The target is a TonB C-terminal domain-containing protein from Hyphomicrobiales.

Target sequence: MPTEGGDELLSYKEIVFGLLERAKQYPQSARERGAHGSAVVSFTLNDAGDLTNVSLLQSSGETDLDIESLALVSRAAPFPRPPLGAQRSFAAEITFGLERND

Starting minibinder sequence: QTETATTTISLMSLDPDNPEEIGYFFIILFRNAKNGKINPRTLARIIIKQIKKLLKRKGNSKKSKRLIKLLIKILKALIKRIRKKKQ

All structures and binding effects here are computational predictions; none was measured.

## Round 1

Q: Do valines in place of the binder's Glu3 and Leu11 help or harm predicted binding?

A: Neither, really, so the starting design remains the reference, the best design so far. Both positions lie on the binder's strand, which pairs with a target strand. Val3 settles against target Leu98, which glutamate only grazed. Val11 keeps target Phe17 and Phe90 but loses Lys13, Val16, Leu20, Phe43 and Ala92. Gain and loss may offset each other.

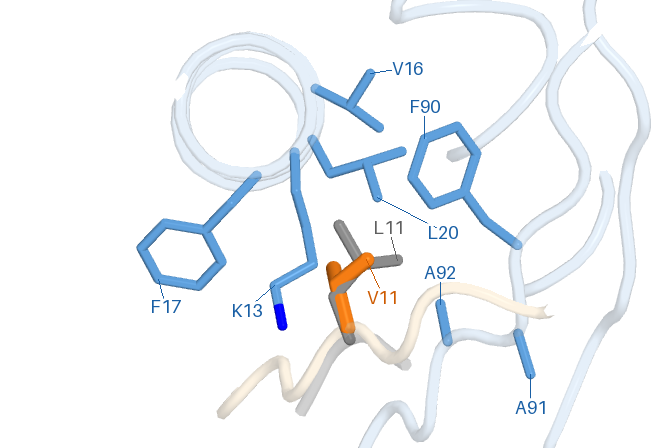
Valine (orange) in place of binder Leu11 (gray), with target residues including Phe17 and Phe90 in blue. In every panel, a dashed line is a polar contact in that particular model; the text follows the consensus of the predictions, so the two can differ.

## Round 2

Q: With phenylalanine in place of binder Leu11, is the effect on predicted affinity positive, negative or null?

A: Strongly negative. Leucine fills a largely hydrophobic target patch around Val16, Phe17, Leu20 and Phe90, and its backbone hydrogen-bonds to target Lys13. The variant cannot be placed reliably on the target, so why the ring fares badly in this design is unclear.

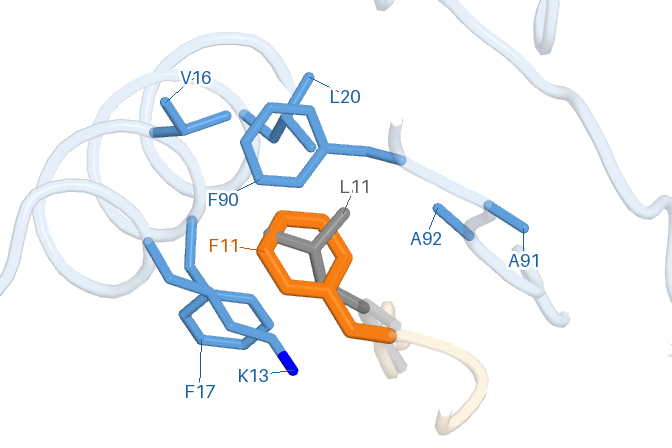
Phenylalanine in place of binder Leu11, near target Val16, Phe17, Leu20 and Phe90.

## Round 3

Q: Does leucine in place of binder Lys49 enhance predicted binding?

A: No, it is essentially unaltered. This lysine on the second helix only brushes target Asn53, and leucine finds no lasting partner, so little seems to be at stake.

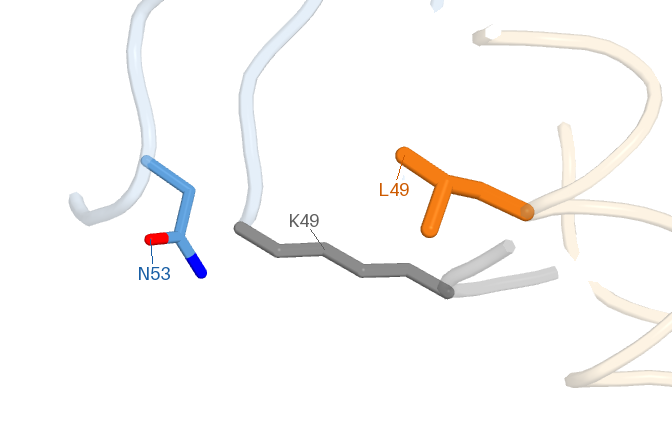
Leucine in place of binder Lys49, near target Asn53.

## Round 4

Q: Do tryptophan in place of binder Ala5 and leucine in place of Ile9 help or harm?

A: They harm predicted binding. On the reference's strand, Ala5 rests against target Tyr26 and Arg31, and Ile9 against target Phe17, Leu20, Lys24 and Leu72. The variant has no dependable bound model. Tryptophan may crowd its site, or leucine may suit the strand less than beta-branched isoleucine; neither is tested alone.

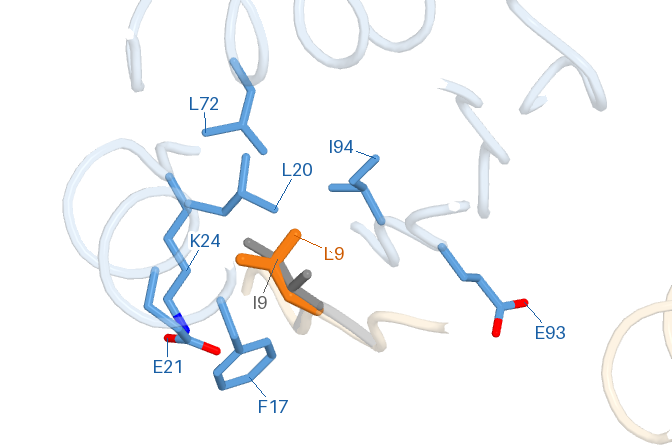
Leucine in place of binder Ile9, near target Phe17, Leu20, Lys24 and Leu72.

## Round 5

Q: What is the effect on affinity of methionine in place of binder Leu11 and lysine in place of Asp15?

A: Negative, by prediction. Leu11 occupies the hydrophobic patch, while Asp15, in the loop after the strand, lies against target Arg88 and hydrogen-bonds to the target's Ser89 backbone. Lysine might repel that arginine, and flexible methionine might fit less snugly, but the variant's placement is too uncertain to tell.

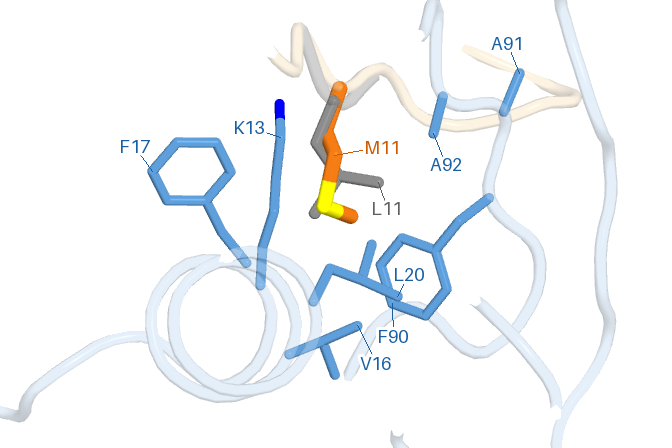
Methionine in place of binder Leu11, near target Phe17, Leu20 and Phe90.

## Round 6

Q: Does glutamine in place of binder Glu21 enhance binding?

A: No, it reduces predicted binding. Glu21, on the first helix, makes only marginal contact with target Lys13, and the variant yields no trustworthy complex. Removing the negative charge may cost an attraction to that lysine.

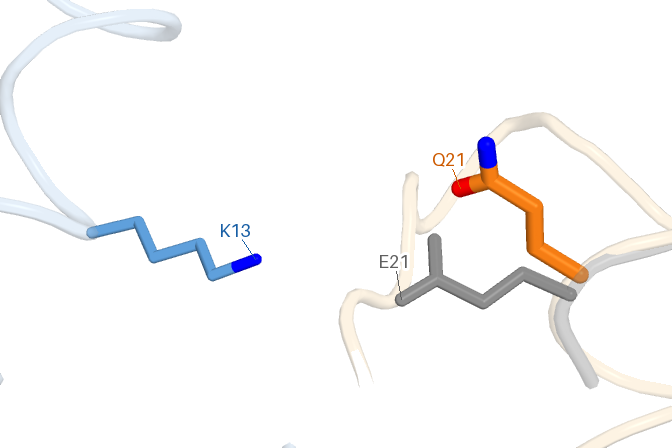
Glutamine in place of binder Glu21, overlaid on the reference pose near target Lys13.

## Round 7

Q: Do threonine in place of binder Ser13 and phenylalanine in place of Leu14 help or harm?

A: They harm modelled binding. Ser13 ends the strand against target Phe90. Leu14 pairs its backbone with target Ser89 and nestles against Ser89, Phe90 and Ala91. Extra bulk may fit poorly here, though without a reliable structure neither replacement can be singled out.

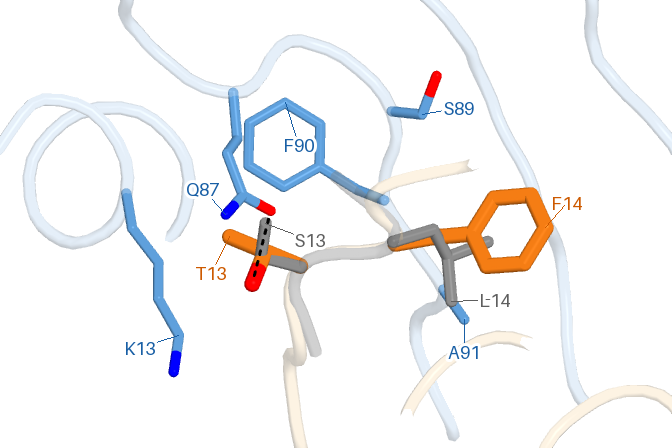
Threonine and phenylalanine in place of binder Ser13 and Leu14, near target Ser89, Phe90 and Ala91.

## Round 8

Q: Is the effect of tyrosine in place of binder Met12 positive, negative or null?

A: Strongly positive for predicted affinity, and this variant becomes the reference. Tyrosine keeps methionine's backbone hydrogen bond to target Ala91, while binder Ile9 loses touch with target Leu72. These contacts do not explain the gain. Tyrosine favors beta structure and may steady the strand.

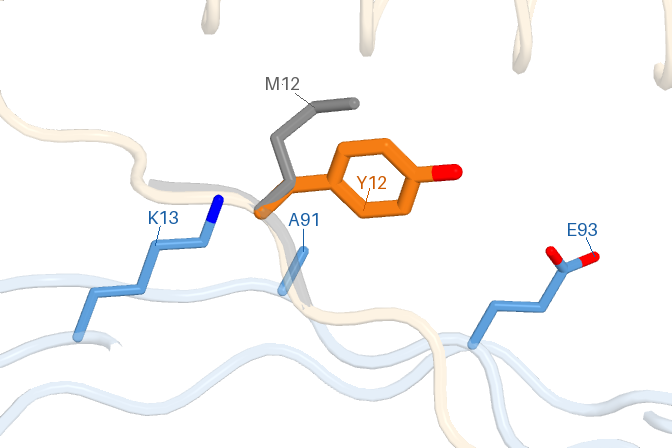
Tyrosine in place of binder Met12, near target Lys13, Ala91 and Glu93.

## Round 9

Q: Do arginine in place of binder Ser10 and phenylalanine in place of Leu11 enhance binding?

A: Yes, they enhance predicted binding, and both join Tyr12 in the reference. Arg10 keeps the backbone pairing with target Glu93 and adds a salt bridge to it. Phe11 covers the same patch as leucine, without the backbone hydrogen bond to target Lys13. Binder Glu3, Tyr12 and Ser13 gain packing against target Arg100, Ala91 and Lys13, respectively.

Phenylalanine alone does badly in round 2, so its effect seems to depend on its neighbors, Arg10, Tyr12 or both. The credit for this gain cannot be divided.

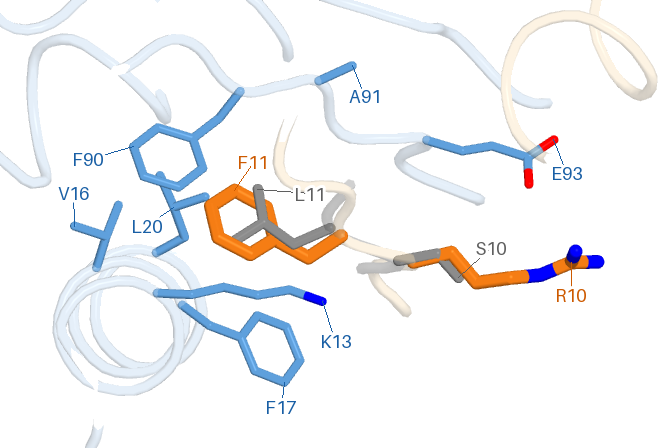
Arginine and phenylalanine in place of binder Ser10 and Leu11, near target Phe17, Phe90 and Glu93.

## Round 10

Q: Do tyrosine in place of binder Arg10 and tryptophan in place of Phe11 help or harm?

A: They harm predicted binding greatly. Tyr10 retains the backbone pairing with target Glu93 but cannot form the salt bridge. Trp11 loses target Val16, Leu20, Phe43 and Ala92, suggesting it is too large to settle in. Binder Ser13 also leaves target Lys13 and Phe90, although it and binder Asp15 pick up target Gln87. Either replacement could be responsible.

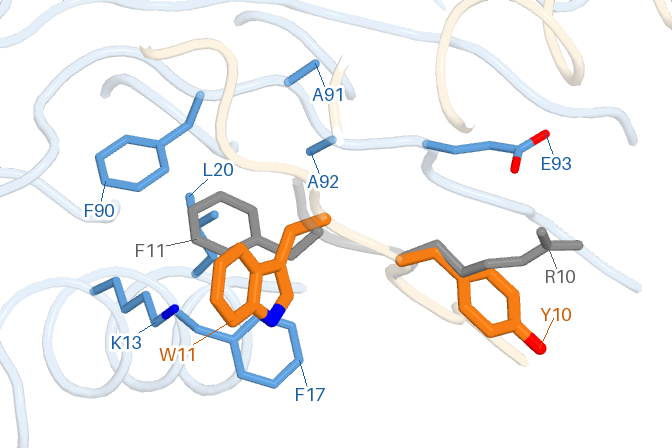
Tyrosine and tryptophan in place of binder Arg10 and Phe11, near target Phe17, Phe90 and Glu93.

## Round 11

Q: What effect does arginine in place of binder Ile48 have on computed affinity?

A: Essentially null, and the reference stands. Neither side chain engages the target steadily from this spot on the second helix, which probably explains the tolerance.

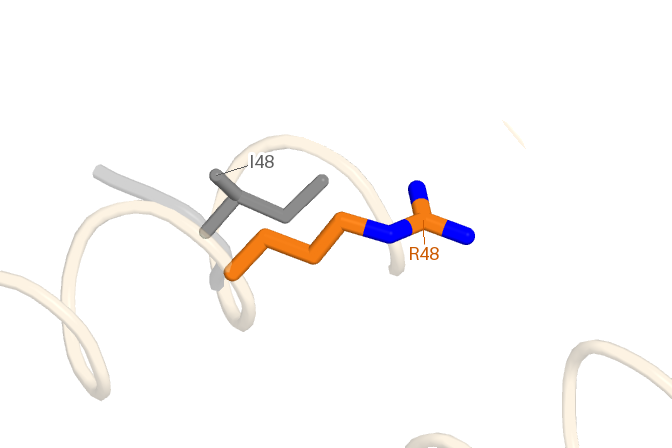
Arginine in place of binder Ile48, with no target residue close enough to show.

## Round 12

Q: Does methionine in place of binder Asn39 enhance binding?

A: Yes, it enhances predicted binding, and Met39 is carried into the reference. Neither residue at this loop position holds a contact with the target. Elsewhere, binder Arg10 loses its salt bridge to target Glu93, and binder Ser13 its packing against target Lys13. The contacts leave the improvement unexplained.

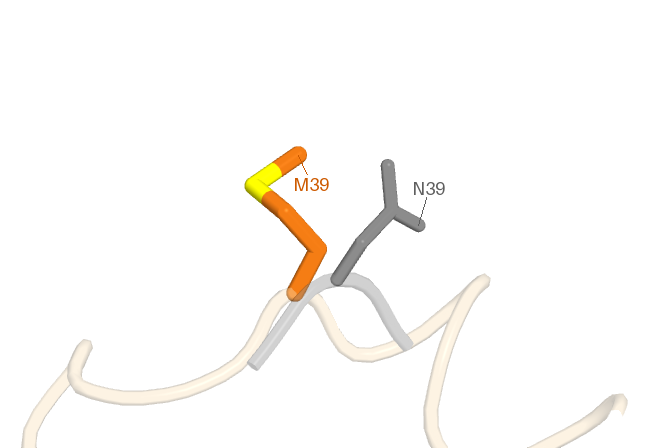
Methionine in place of binder Asn39, with no target residue within drawing range.

## Round 13

Q: Does glycine in place of binder Asp15 help or harm?

A: It harms predicted binding severely. In this reference Asp15 only skims target Ser89, and glycine gains a backbone hydrogen bond to target Gln87, so the contacts offer little explanation. Glycine's flexibility may loosen the loop that follows the strand.

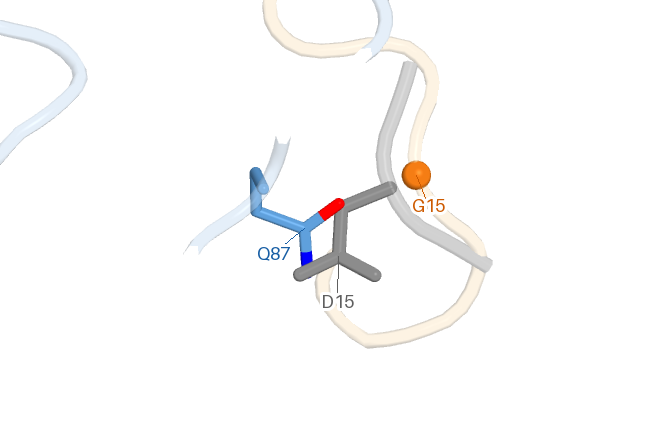
Glycine in place of binder Asp15, near target Gln87.

## Round 14

Q: With aspartate in place of binder Gln1 and isoleucine in place of Glu3, is the effect positive, negative or null?

A: About null for predicted affinity, so neither is kept. Gln1 lightly touches target Arg100, Asn101 and Asp102, whereas aspartate grazes only Asn101. Binder position 3 trades target Arg100 for Leu98, a natural partner for isoleucine, with no evident net benefit.

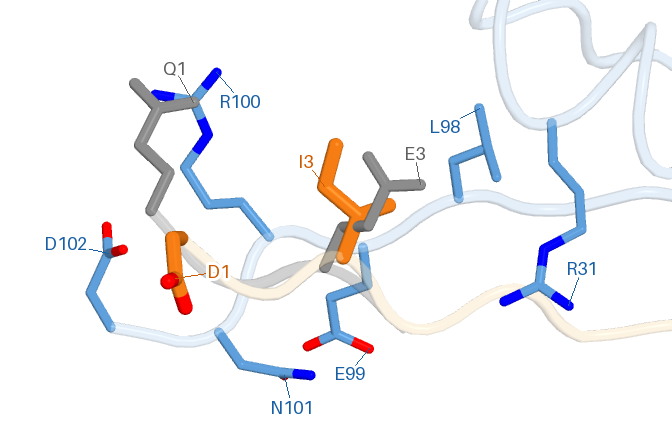
Aspartate and isoleucine in place of binder Gln1 and Glu3, near target Leu98, Arg100 and Asn101.

## Round 15

Q: Does asparagine in place of binder Thr42 enhance binding?

A: No, it sharply reduces predicted binding. Thr42, on the second helix, hardly reaches target Leu57, and no convincing bound arrangement emerges for the variant. So faint a contact cannot readily explain the drop; threonine may support the binder's own fold.

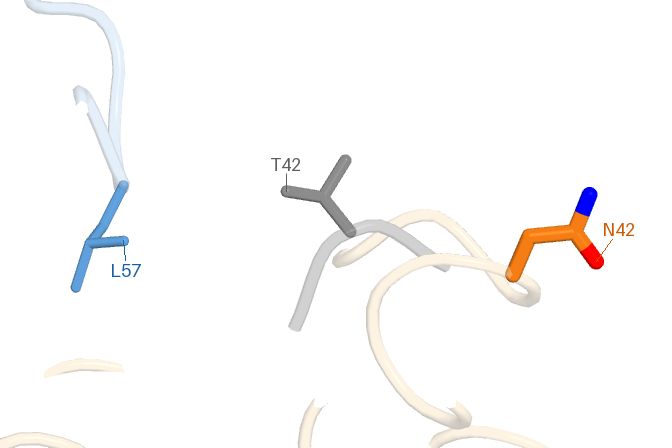
Asparagine in place of binder Thr42, overlaid on the reference pose near target Leu57.

## Round 16

Q: Does glutamine in place of binder Leu29 help or harm?

A: It harms computed binding greatly. Leu29 reaches from the first helix to target Val40, a contact glutamine does not maintain. Binder Phe25 and Asn32 also lose their packing against target Leu57 and Gln58, respectively. A polar amide probably unsettles this largely hydrophobic surface.

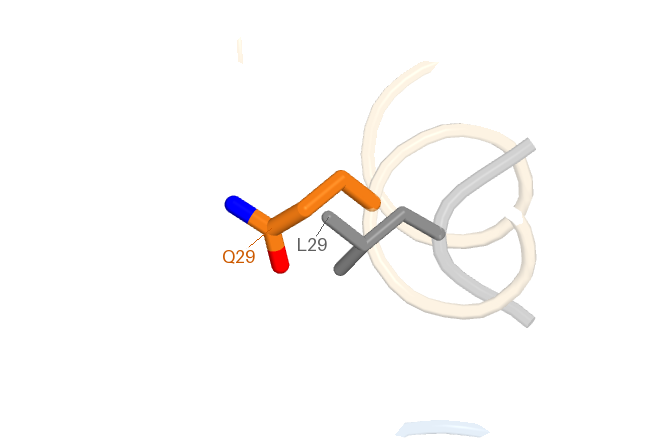
Glutamine in place of binder Leu29, with the reference binder overlaid on the new pose and no target residue near enough to draw.

## Round 17

Q: What is the effect on affinity of isoleucine in place of binder Glu3 alone?

A: Effectively null, by prediction, and glutamate stays. As in round 14, packing shifts from target Arg100 to Leu98, apparently an even exchange.

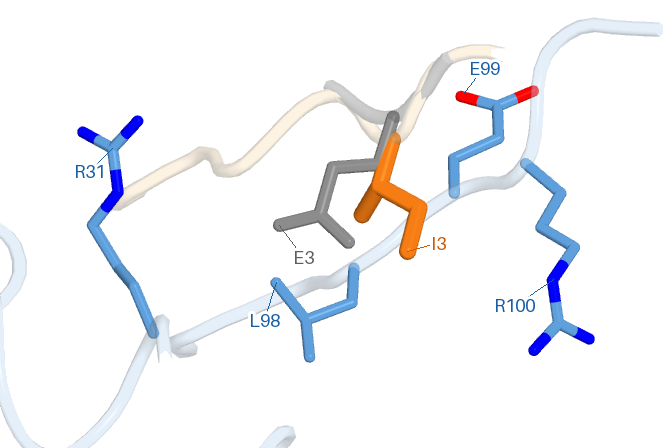
Isoleucine in place of binder Glu3, near target Leu98 and Arg100.

## Round 18

Q: Does tryptophan in place of binder Ser13 enhance binding?

A: No, predicted binding falls steeply. The small serine sits against target Phe90, and the variant's position on the target is unresolved. Limited room is a plausible reason, consistent with round 7.

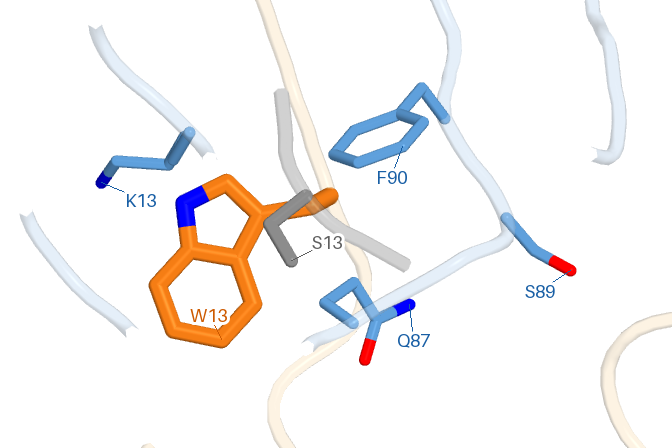
Tryptophan in place of binder Ser13, near target Lys13, Gln87, Ser89 and Phe90.

## Round 19

Q: Does arginine in place of binder Thr7 help or harm?

A: It harms predicted binding badly. In mid-strand, Thr7 lies against target Lys24 and Phe96, with hydrogen bonds from its backbone to Lys24 and from its side chain to the target's Gln25 backbone. The variant gives no reliable complex. Arginine probably cannot mimic that compact fit and may be repelled by the lysine.

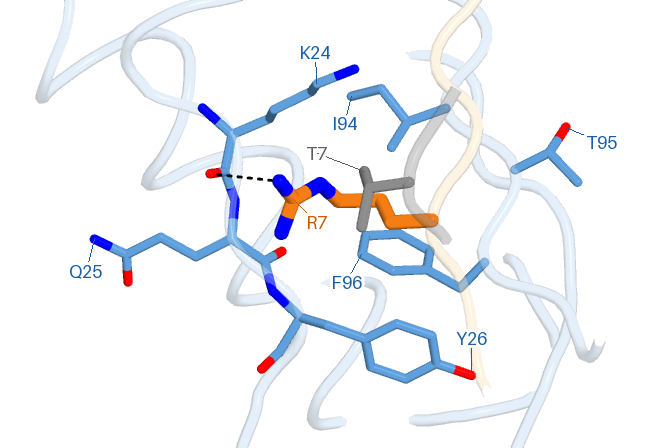
Arginine in place of binder Thr7, near target Lys24, Gln25 and Phe96.

## The resulting design

The best design is the reference from round 12, with arginine in place of Ser10, phenylalanine in place of Leu11, tyrosine in place of Met12 and methionine in place of Asn39. It is predicted to bind far better than the start, and its interface is modelled with confidence.

Final sequence: QTETATTTIRFYSLDPDNPEEIGYFFIILFRNAKNGKIMPRTLARIIIKQIKKLLKRKGNSKKSKRLIKLLIKILKALIKRIRKKKQ

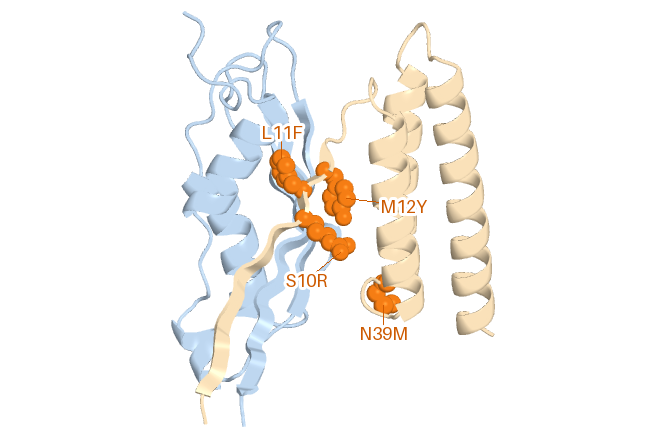
The final complex, with the target pale blue, the binder pale orange and the replaced side chains Arg10, Phe11, Tyr12 and Met39 as orange spheres.

## What this target wants

The predictions favor a binder strand whose even positions, from 2 to 14, pair through the backbone with the target from Asn101 back to Ser89. Along it, they favor compact residues at 5, 7 and 13, and hydrophobic ones at 9 and 11 facing target Phe17 and Leu20. Tyrosine at 12 brings the clearest single gain. Phenylalanine at 11 is favored only alongside Tyr12 and Arg10, whose salt bridge to target Glu93 is absent from the final model.

Beyond the strand, the favored design sets hydrophobic Phe25, Leu29 and Ile46 against the target's Val40 and Leu57 surface. Binder Asn32 and Ile38 meet target Gln58, and acidic binder Glu21 forms a salt bridge with target Lys13. Binder Asp15, Met39 and Thr42 are preferred despite little or no final contact.

The predictions argue against arginine at binder position 7, tryptophan at 13, glycine at 15, glutamine at 21 or 29, asparagine at 42, and tyrosine at 10 combined with tryptophan at 11. The replacements tried at 1, 3, 48 and 49 make little predicted difference.